The target was an Lrp/AsnC ligand binding domain-containing protein from a Paracoccaceae bacterium. The site comprised helical residues Y23, D24, R25, Y55 and N59, strand residues S29, E30 and Y45, and the loop positions M1, E26, I27, V28, P47 and A50.

I'm describing predictions throughout: every structure and binding outcome was computed, and none was measured.

Target sequence: MHCVFVQFRCTPGRTYEVATAIYDREIVSELFSTSGEWDLIAKVYVPDGADIGHYLSENLFDVPGISRTLTTMTFKAF

Starting antibody Fv: VH: EVQLVESGGNLVQPGGSLRLSCEVSGFDFSNRNMSWVRQAPGQGLEWLSIIAGTGLTSYAESVKDRFTISRPDSKNTLYLQMNSLRAEDTGTYFCARFPFGSRPSEDVWGQGTTVTVSS VL: DIQMTQSPSSLSASVGDRVTITCQASQDNSYGLNWYQQKPGKAPKLLIYGASNLHTGVSSKFSGSGSGTHFTLTISSLQPEDIATYYCQQKYPLRVSFGGGTKVEIK

Folding the sequences together gives this model.
């Protein structure tokens, strides 16, 4: 499993709705609301051998109310 | 009130086919992940298949290529198509929704429907 | 798939005993673990979710602990109504694995 972080910008006023839909996909291990440019940050474990971009798009990115995403790959946990 | 009601269990011969149904009420089914689980008489629980709200599916190795889970658009019904049935497929079949992670969630199980594969 | 090794497969204890059931995962689990109680002829009932969280309406005699690959369900004081088979379950993205079950009886 590879760990990535995904940040989401949501349509104004829809952040709780989007967060609920993301949780219901049962993909993210943790999900937080954040201040600043982004509204949500998720921790996601992607199966070994999967195309990370396709996996996230197929499972998460079609949730209504997401306006932007940023995926951050990780290399080493300390 | 949230309910899951399975139906379609029957006696079938080896090599036969059977389609199970799970009627869902009391929640918005379309966006939730749903599973089938079976239990042979006197045995433990065996997960068989899951369908995601996205329509993505996954199967236990024991039933891959023989069973198909489906959820037709705009219906509150989950199906399990079972082909090439074997004696070891005998058991009670449940549809269910499970907790995920550490967030509060309701599990929901149906009452089960019985499948017997015997000549 | 993550394989769940549950032990013991059965146990017999006296009323009032503290009972411990363990579950070992074949891989480190980042998504937590659930515990179920099943009585004969009935669907399973959730006791613990996410390794240690007590489900609403479940007696506080049940507790869960553990992380990674080793998990424990404890019954603090066994009573006749606790006669059942207990299952651990891991649920991770699009996959589910159950332990083999632990049948609990009273001497």
């Amino acid at each position: 499993m590879h760990c990535v972080f995904v940040q989401f910008r949501c349509t104004p006023g829809r952040t709780y709705e989007v967060a609920t839909a993301i949780y219901d996909r049962e993909i993210v291990s943790e999900l937080f609301s954040t201040s600043g440019e982004w509204d949500l940050i998720a921790k996601v474990y992607v199966p070994d051998g999967a195309d990370i971009g396709h996996y996230l798009s197929e499972n998460l990115f079609d949730v209504p109310g997401i306006s932007r995403t940023l995926t951050t790959m990780t290399f080493k946990a300390f | 009130e949230v309910q899951l009601v399975e139906s379609g269990g029957n006696l079938v011969q080896p090599g036969g086919s059977l389609r199970l149904s799970c009627e869902v009420s009391g929640f918005d089914f379309s966006n939730r992940n749903m599973s089938w689980v079976r239990q042979a008489p006197g045995q433990g629980l065996e997960w068989l298949s899951i369908i995601a709200g996205t329509g993505l599916t996954s199967y236990a190795e024991s039933v891959k290529d023989r069973f198909t889970i489906s959820r037709p658009d705009s219906k509150n019904t989950l199906y399990l198509q079972m082909n090439s049935l074997r004696a070891e497929d005998t058991g009670t079949y449940f549809c269910a929704r499970f907790p995920f992670g550490s967030r509060p969630s309701e599990d929901v199980w149906g009452q089960g429907t019985t499948v017997t594969v015997s000549s | 798939d993550i394989q769940m090794t549950q032990s013991p497969s059965s146990l017999s204890a006296s009323v009032g005993d503290r009972v411990t059931i363990t579950c070992q995962a074949s891989q480190d689990n980042s998504y937590g673990l659930n515990w179920y109680q099943q009585k004969p002829g009935k669907a399973p009932k959730l006791l613990i979710y996410g390794a240690s969280n007590l489900h609403t309406g479940v007696s506080s005699k049940f507790s869960g602990s553990g992380s990674g690959t080793h998990f424990t369900l404890t019954i603090s004081s066994l009573q006749p109504e606790d006669i059942a088979t207990y299952y651990c379950q891991q649920k991770y993205p699009l996959r589910v694995s159950f332990g083999g079950g632990t049948k609990v009886e009273i001497k």

Residues were numbered sequentially along each chain, and those without a heavy-chain or light-chain label belong to the target. In the starting model, heavy-chain R32 and R103 formed salt bridges with D24, heavy-chain N33 hydrogen-bonded to E26, and heavy-chain F100 lay against E26 and I27. Light-chain Y31 covered I27, S29 and Y45, while light-chain K91 paired with E26. Each mutant was compared with the parent sequence, meaning the best design up to that point.

Heavy-chain R32H/N33R/F100D ranked far lower than the parent sequence. No reliable pose was obtained. The replacements removed the CDR-H1 side chains that had engaged D24 and E26 and put a carboxylate where a CDR-H3 phenyl ring had met E26. Charge repulsion may have contributed, but the individual effects could not be separated.

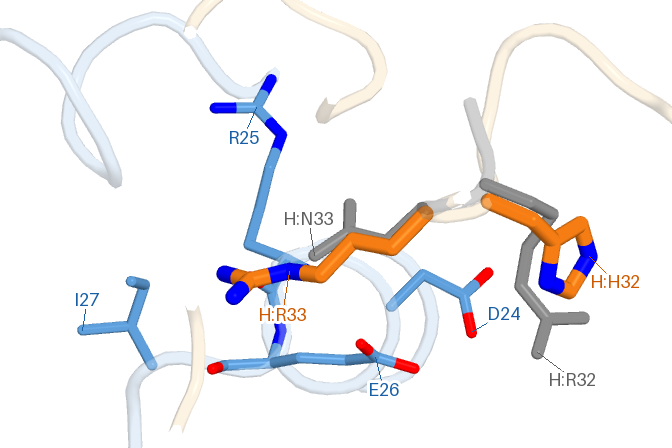
Heavy-chain R32H and N33R overlaid on the parent pose near D24, R25, E26 and I27, with old side chains gray, new ones orange and target residues blue. In every panel, a dashed line is a polar contact in that particular model; some don't hold up in repeat predictions, and the text doesn't count them.

With heavy-chain L56Y/S102D, predicted binding was improved. In CDR-H2, the leucine had contacted E58, whereas the tyrosine rested on N59; the new CDR-H3 aspartate only grazed Y23. Heavy-chain F100 also gained Y23 and light-chain I2 and Q27 reached M1, although heavy-chain R32 lost D24. Neither replacement was tested alone, and both were carried into the new parent sequence.

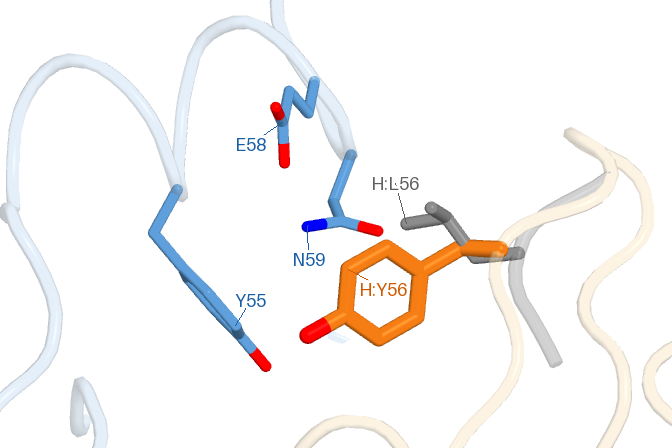
Heavy-chain L56Y with Y55, E58 and N59.

Heavy-chain F100Y with light-chain Y92I left predicted binding essentially unchanged. Heavy-chain F100 had contacted Y23, E26 and V28; the tyrosine kept the first two and hydrogen-bonded to the backbone of Y23 and V28. Light-chain position 92, in CDR-L3, moved from M1 to Y45, and light-chain I2 and Q27 lost interactions with M1. Gains and losses apparently balanced, and the pair was not adopted.

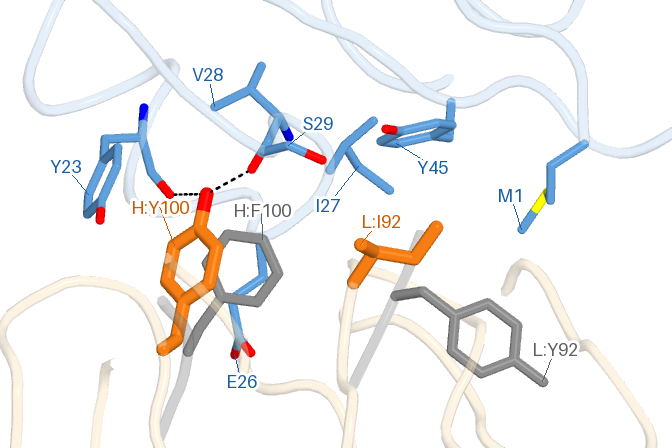
Heavy-chain F100Y and light-chain Y92I with M1, Y23, E26 to S29 and Y45.

Light-chain Y31E/Y92M was expected to be a weaker binder. The CDR-L1 tyrosine had spanned I27, V28, S29 and Y45, with hydrogen bonds to the backbone of I27 and Y45, but glutamate touched only S29. Methionine retained M1 and added Y45. Loss of the broad aromatic contact was a plausible cause, although the two replacements were not separated.

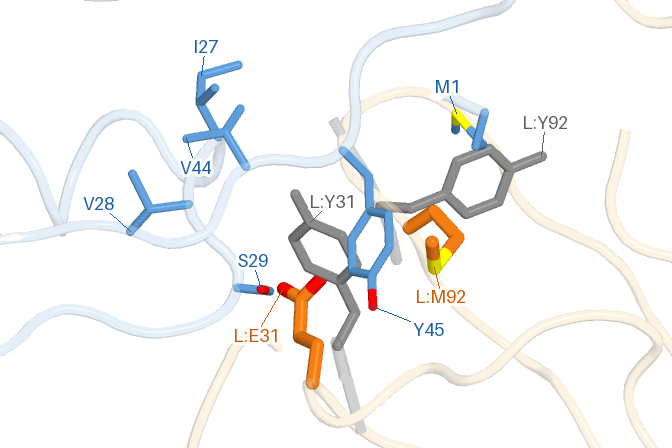
Light-chain Y31E/Y92M with M1, I27, V28, S29, V44 and Y45.

On its own, heavy-chain F100Y ranked lower. The tyrosine still lay against Y23 and E26 and hydrogen-bonded to the V28 backbone, but light-chain I2 and Q27 no longer rested on M1, and light-chain Y31 lost its packing against I27. Comparison with the earlier double mutant suggested that light-chain Y92I had offset a cost of this replacement.

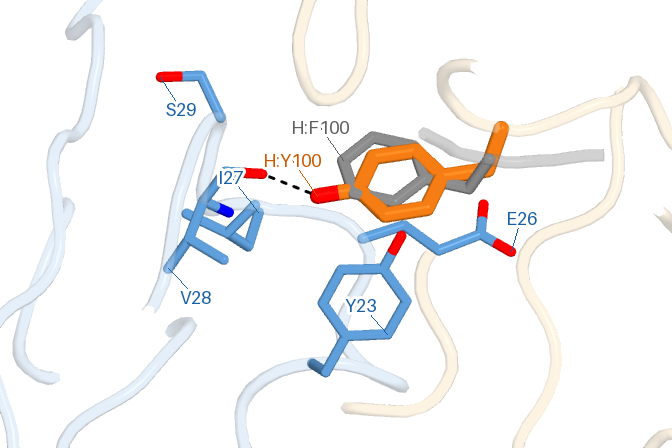
Heavy-chain F100Y with Y23, E26, I27, V28 and S29.

The heavy-chain F100N replacement was predicted to diminish binding. Asparagine kept Y23 and E26 and hydrogen-bonded to the Y23 backbone, but did not reach V28. Heavy-chain N33 also lost its hydrogen bond to E26. As with tyrosine, a new backbone hydrogen bond from this position was not enough to improve the parent sequence.

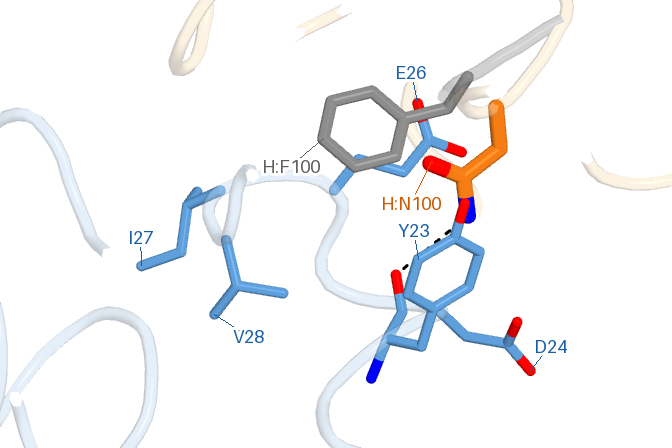
Heavy-chain F100N with Y23, D24, E26, I27 and V28.

When heavy-chain Y56L/F100N was combined with light-chain Y31D, the modelled interface deteriorated sharply. The restored leucine contacted Y55 instead of N59, and the asparagine again bonded to Y23 while missing V28. The aspartate engaged only S29, giving up I27, V28 and Y45. The decline exceeded that of heavy-chain F100N alone, implicating one or both of the other lost aromatic rings.

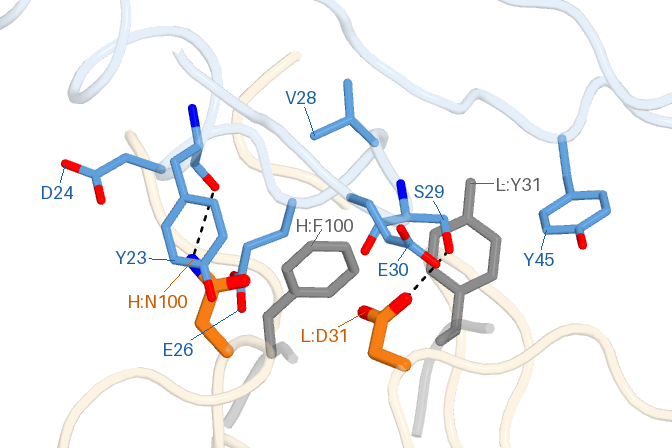
Heavy-chain F100N and light-chain Y31D with Y23, D24, E26, V28, S29, E30 and Y45.

For heavy-chain T54S/Y56H, predicted binding was reduced. The threonine had rested on R25, whereas serine made only glancing contact with R25, E58 and N59, and histidine met E58 in place of N59. The pose shifted, and light-chain I2 and Q27 lost M1. Shrinking both CDR-H2 side chains may have loosened the fit against the helices.

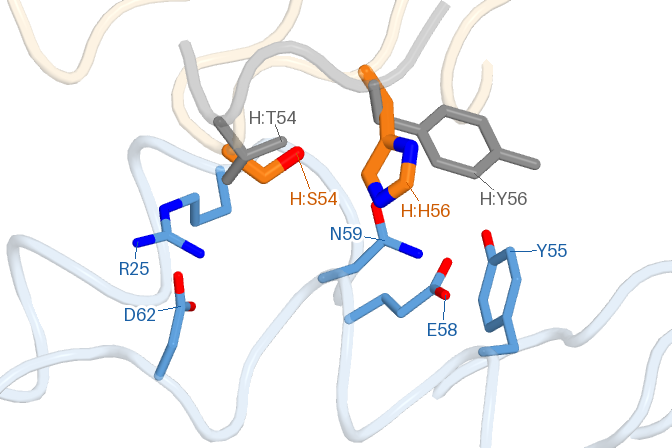
Heavy-chain T54S/Y56H with R25, Y55, E58, N59 and D62.

Light-chain N29M, in CDR-L1, ranked below the parent sequence. Methionine kept the asparagine's contact with Y45 and extended to M1, while light-chain I2 and Q27 lost their hold on that residue. The longer side chain may have displaced its neighbors rather than added to their interactions.

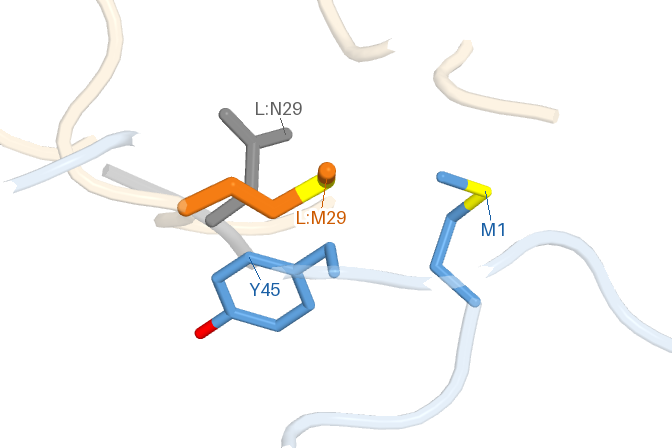
Light-chain N29M with M1 and Y45.

Heavy-chain R103Y was expected to be a much weaker binder. Both side chains lay against Y23 from CDR-H3, but in the mutant heavy-chain F100 lost Y23 and light-chain Q27 stopped packing against M1. These modest changes did not fully explain the size of the decline. Removing a positive charge near acidic D24, the arginine's partner in the starting model, may have mattered.

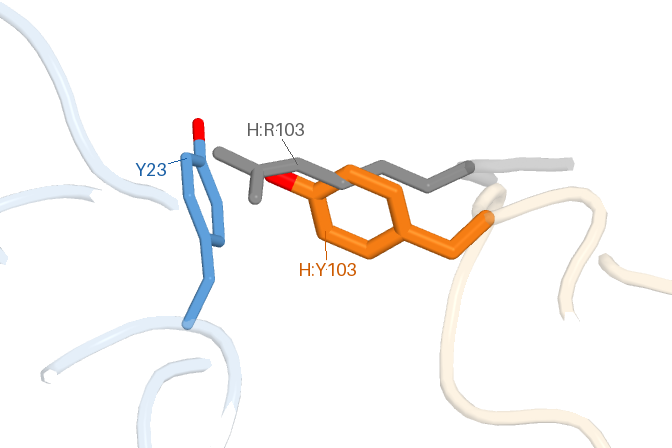
Heavy-chain R103Y with Y23.

Light-chain Y31L reduced predicted binding. Leucine contacted only S29, without the tyrosine's backbone hydrogen bonds or its coverage of I27, V28 and Y45, and light-chain N29 also lost Y45. Acidic and aliphatic replacements had now left the same small footprint, suggesting that this pose relied on the tyrosine's reach and hydroxyl group.

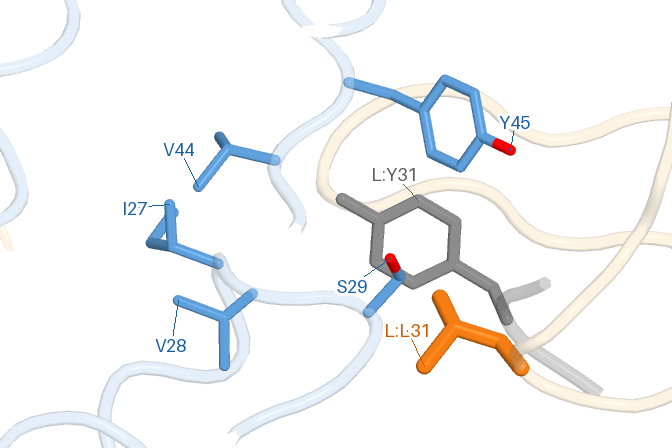
Light-chain Y31L with I27, V28, S29, V44 and Y45.

With heavy-chain F100Y and light-chain Q27F/Y92I, the modelled interface improved. The pose shifted, and light-chain position 27, in CDR-L1, exchanged its hydrogen bond and packing at M1 for contact with the Y45 ring. Light-chain I92 bridged M1 and Y45, heavy-chain Y100 bonded to the backbone of Y23 and V28, and heavy-chain T54 moved from R25 to N59. Because the other two replacements had been neutral together, light-chain Q27F made the difference in this background, possibly by completing a hydrophobic cluster around Y45. This mutant became the parent sequence.

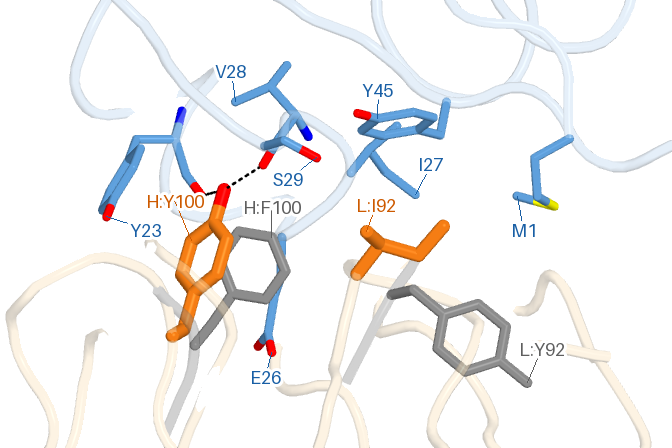
Heavy-chain F100Y and light-chain Y92I with M1, Y23, E26 to S29 and Y45.

Light-chain I92R ranked far lower. The isoleucine had sat against M1 and Y45, and with arginine no dependable pose emerged. A long, charged side chain was probably ill suited to this largely nonpolar patch.

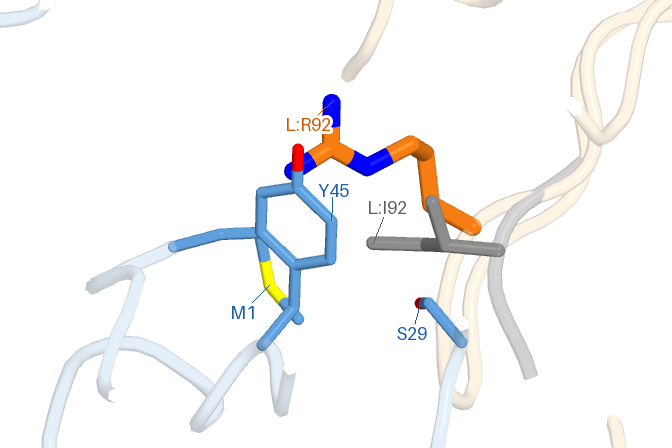
Light-chain I92R overlaid on the parent pose near M1, S29 and Y45.

Predicted binding was greatly reduced by light-chain I92F. Phenylalanine preserved the contacts with M1 and Y45, but light-chain F27 lost Y45 and light-chain P93 lost S29. Although the earlier pose had accommodated tyrosine here, a ring seemed to crowd the cluster once light-chain F27 was present.

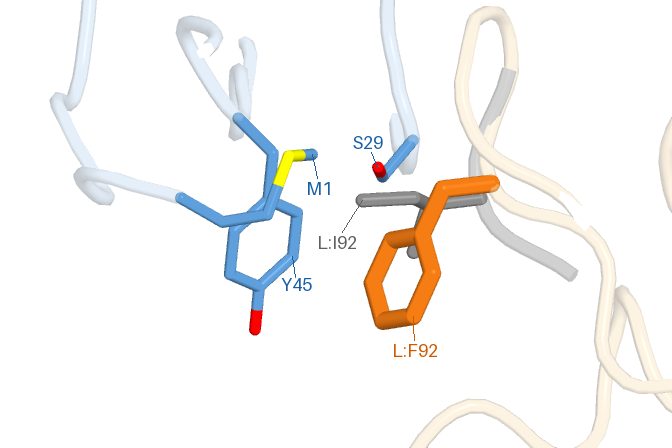
Light-chain I92F with M1, S29 and Y45.

Light-chain L94F was predicted to diminish binding substantially. This CDR-L3 leucine had rested on Y55, whereas phenylalanine lay against M1, Y45, V46 and P47, and light-chain P93 again lost S29. The wider footprint brought no benefit, perhaps because the ring left Y55 and disturbed the seating of the loop.

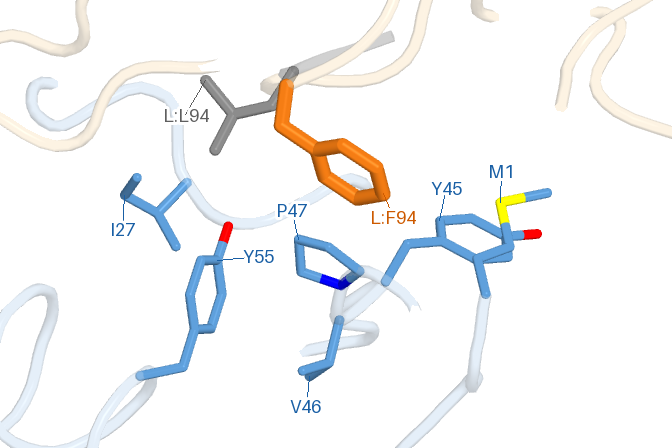
Light-chain L94F with M1, I27, Y45, V46, P47 and Y55.

The light-chain I92K mutant was expected to bind far more weakly. Like the arginine mutant, it yielded no trustworthy pose, supporting the inference that the patch formed by M1 and Y45 disfavored a long, positively charged side chain.

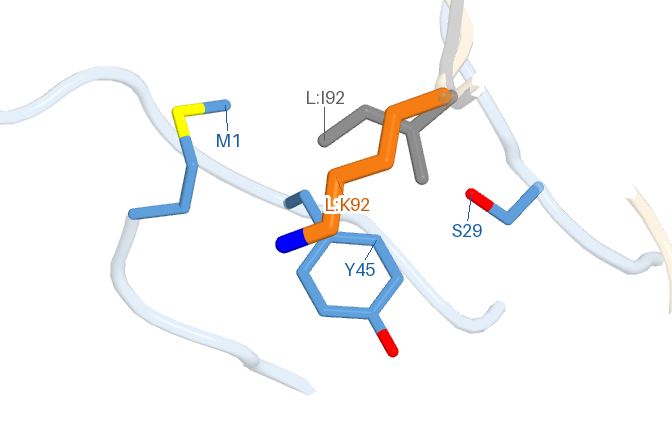
Light-chain I92K overlaid on the parent pose near M1, S29 and Y45.

Light-chain Y31I was predicted to boost binding. In the shifted pose, the tyrosine had already lost its broad footprint and contacted only E30; isoleucine merely brushed S29 and E30. The contacts did not account for the gain, but they suggested why the ring had become dispensable, whereas leucine had fared poorly in the earlier pose. The replacement was retained.

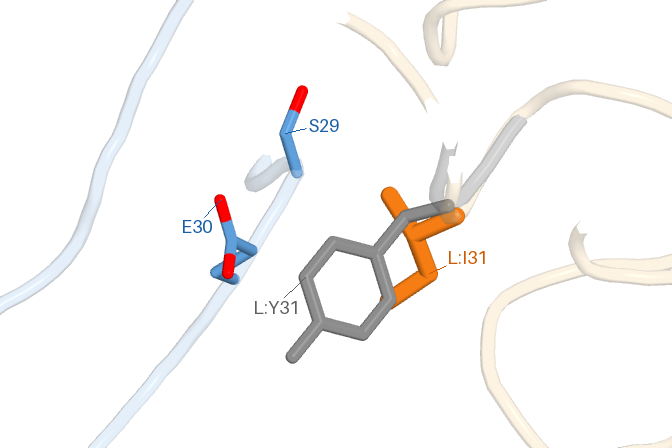
Light-chain Y31I with S29 and E30.

The best design overall carried heavy-chain L56Y/F100Y/S102D and light-chain Q27F/Y31I/Y92I. It ranked far higher than the starting Fv, and its interface was modelled with confidence.

Final sequence: VH: EVQLVESGGNLVQPGGSLRLSCEVSGFDFSNRNMSWVRQAPGQGLEWLSIIAGTGYTSYAESVKDRFTISRPDSKNTLYLQMNSLRAEDTGTYFCARFPYGDRPSEDVWGQGTTVTVSS VL: DIQMTQSPSSLSASVGDRVTITCQASFDNSIGLNWYQQKPGKAPKLLIYGASNLHTGVSSKFSGSGSGTHFTLTISSLQPEDIATYYCQQKIPLRVSFGGGTKVEIK

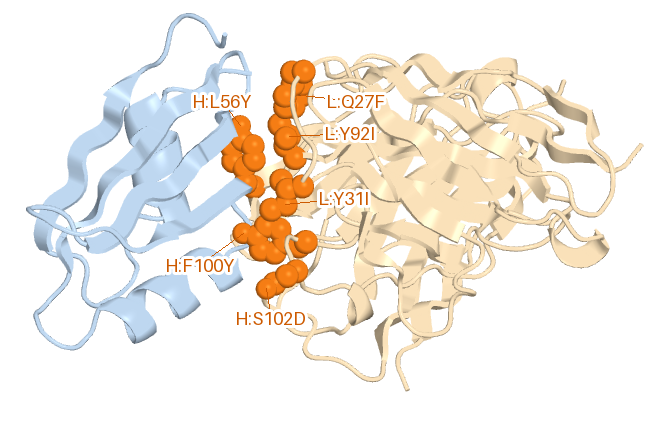
The whole final complex, with the target pale blue, the binder pale orange and side chains that differ from the start as orange spheres.

Taken together, the predictions favored a binder that combined polar and aromatic contacts along Y23 to V28 with fitted hydrophobic packing at M1 and Y45. In the final model, arginines met the acidic residues, heavy-chain R103 at D24 and heavy-chain R32 at E26, while heavy-chain N33 hydrogen-bonded to the E26 backbone. An aromatic ring at heavy-chain position 100 covered Y23 and E26, although tyrosine there was part of an improvement only alongside light-chain Q27F/Y92I. Heavy-chain T54 supplied a hydrogen bond to N59, and heavy-chain Y56 a ring against P47 and Y55. On the light-chain side, the preferred arrangement placed an aromatic residue at position 27 against Y45, a compact aliphatic residue at position 92 against M1 and Y45, proline at position 93 over E26, I27 and S29, and leucine at position 94 on Y55.

The predictions disfavored positive charge at light-chain position 92, phenylalanine at light-chain position 92 or 94 in the later pose, tyrosine in place of heavy-chain R103, and small polar residues at heavy-chain position 100. At light-chain position 31, they favored tyrosine while it could span I27 to Y45, and isoleucine once it lay at the edge of the interface.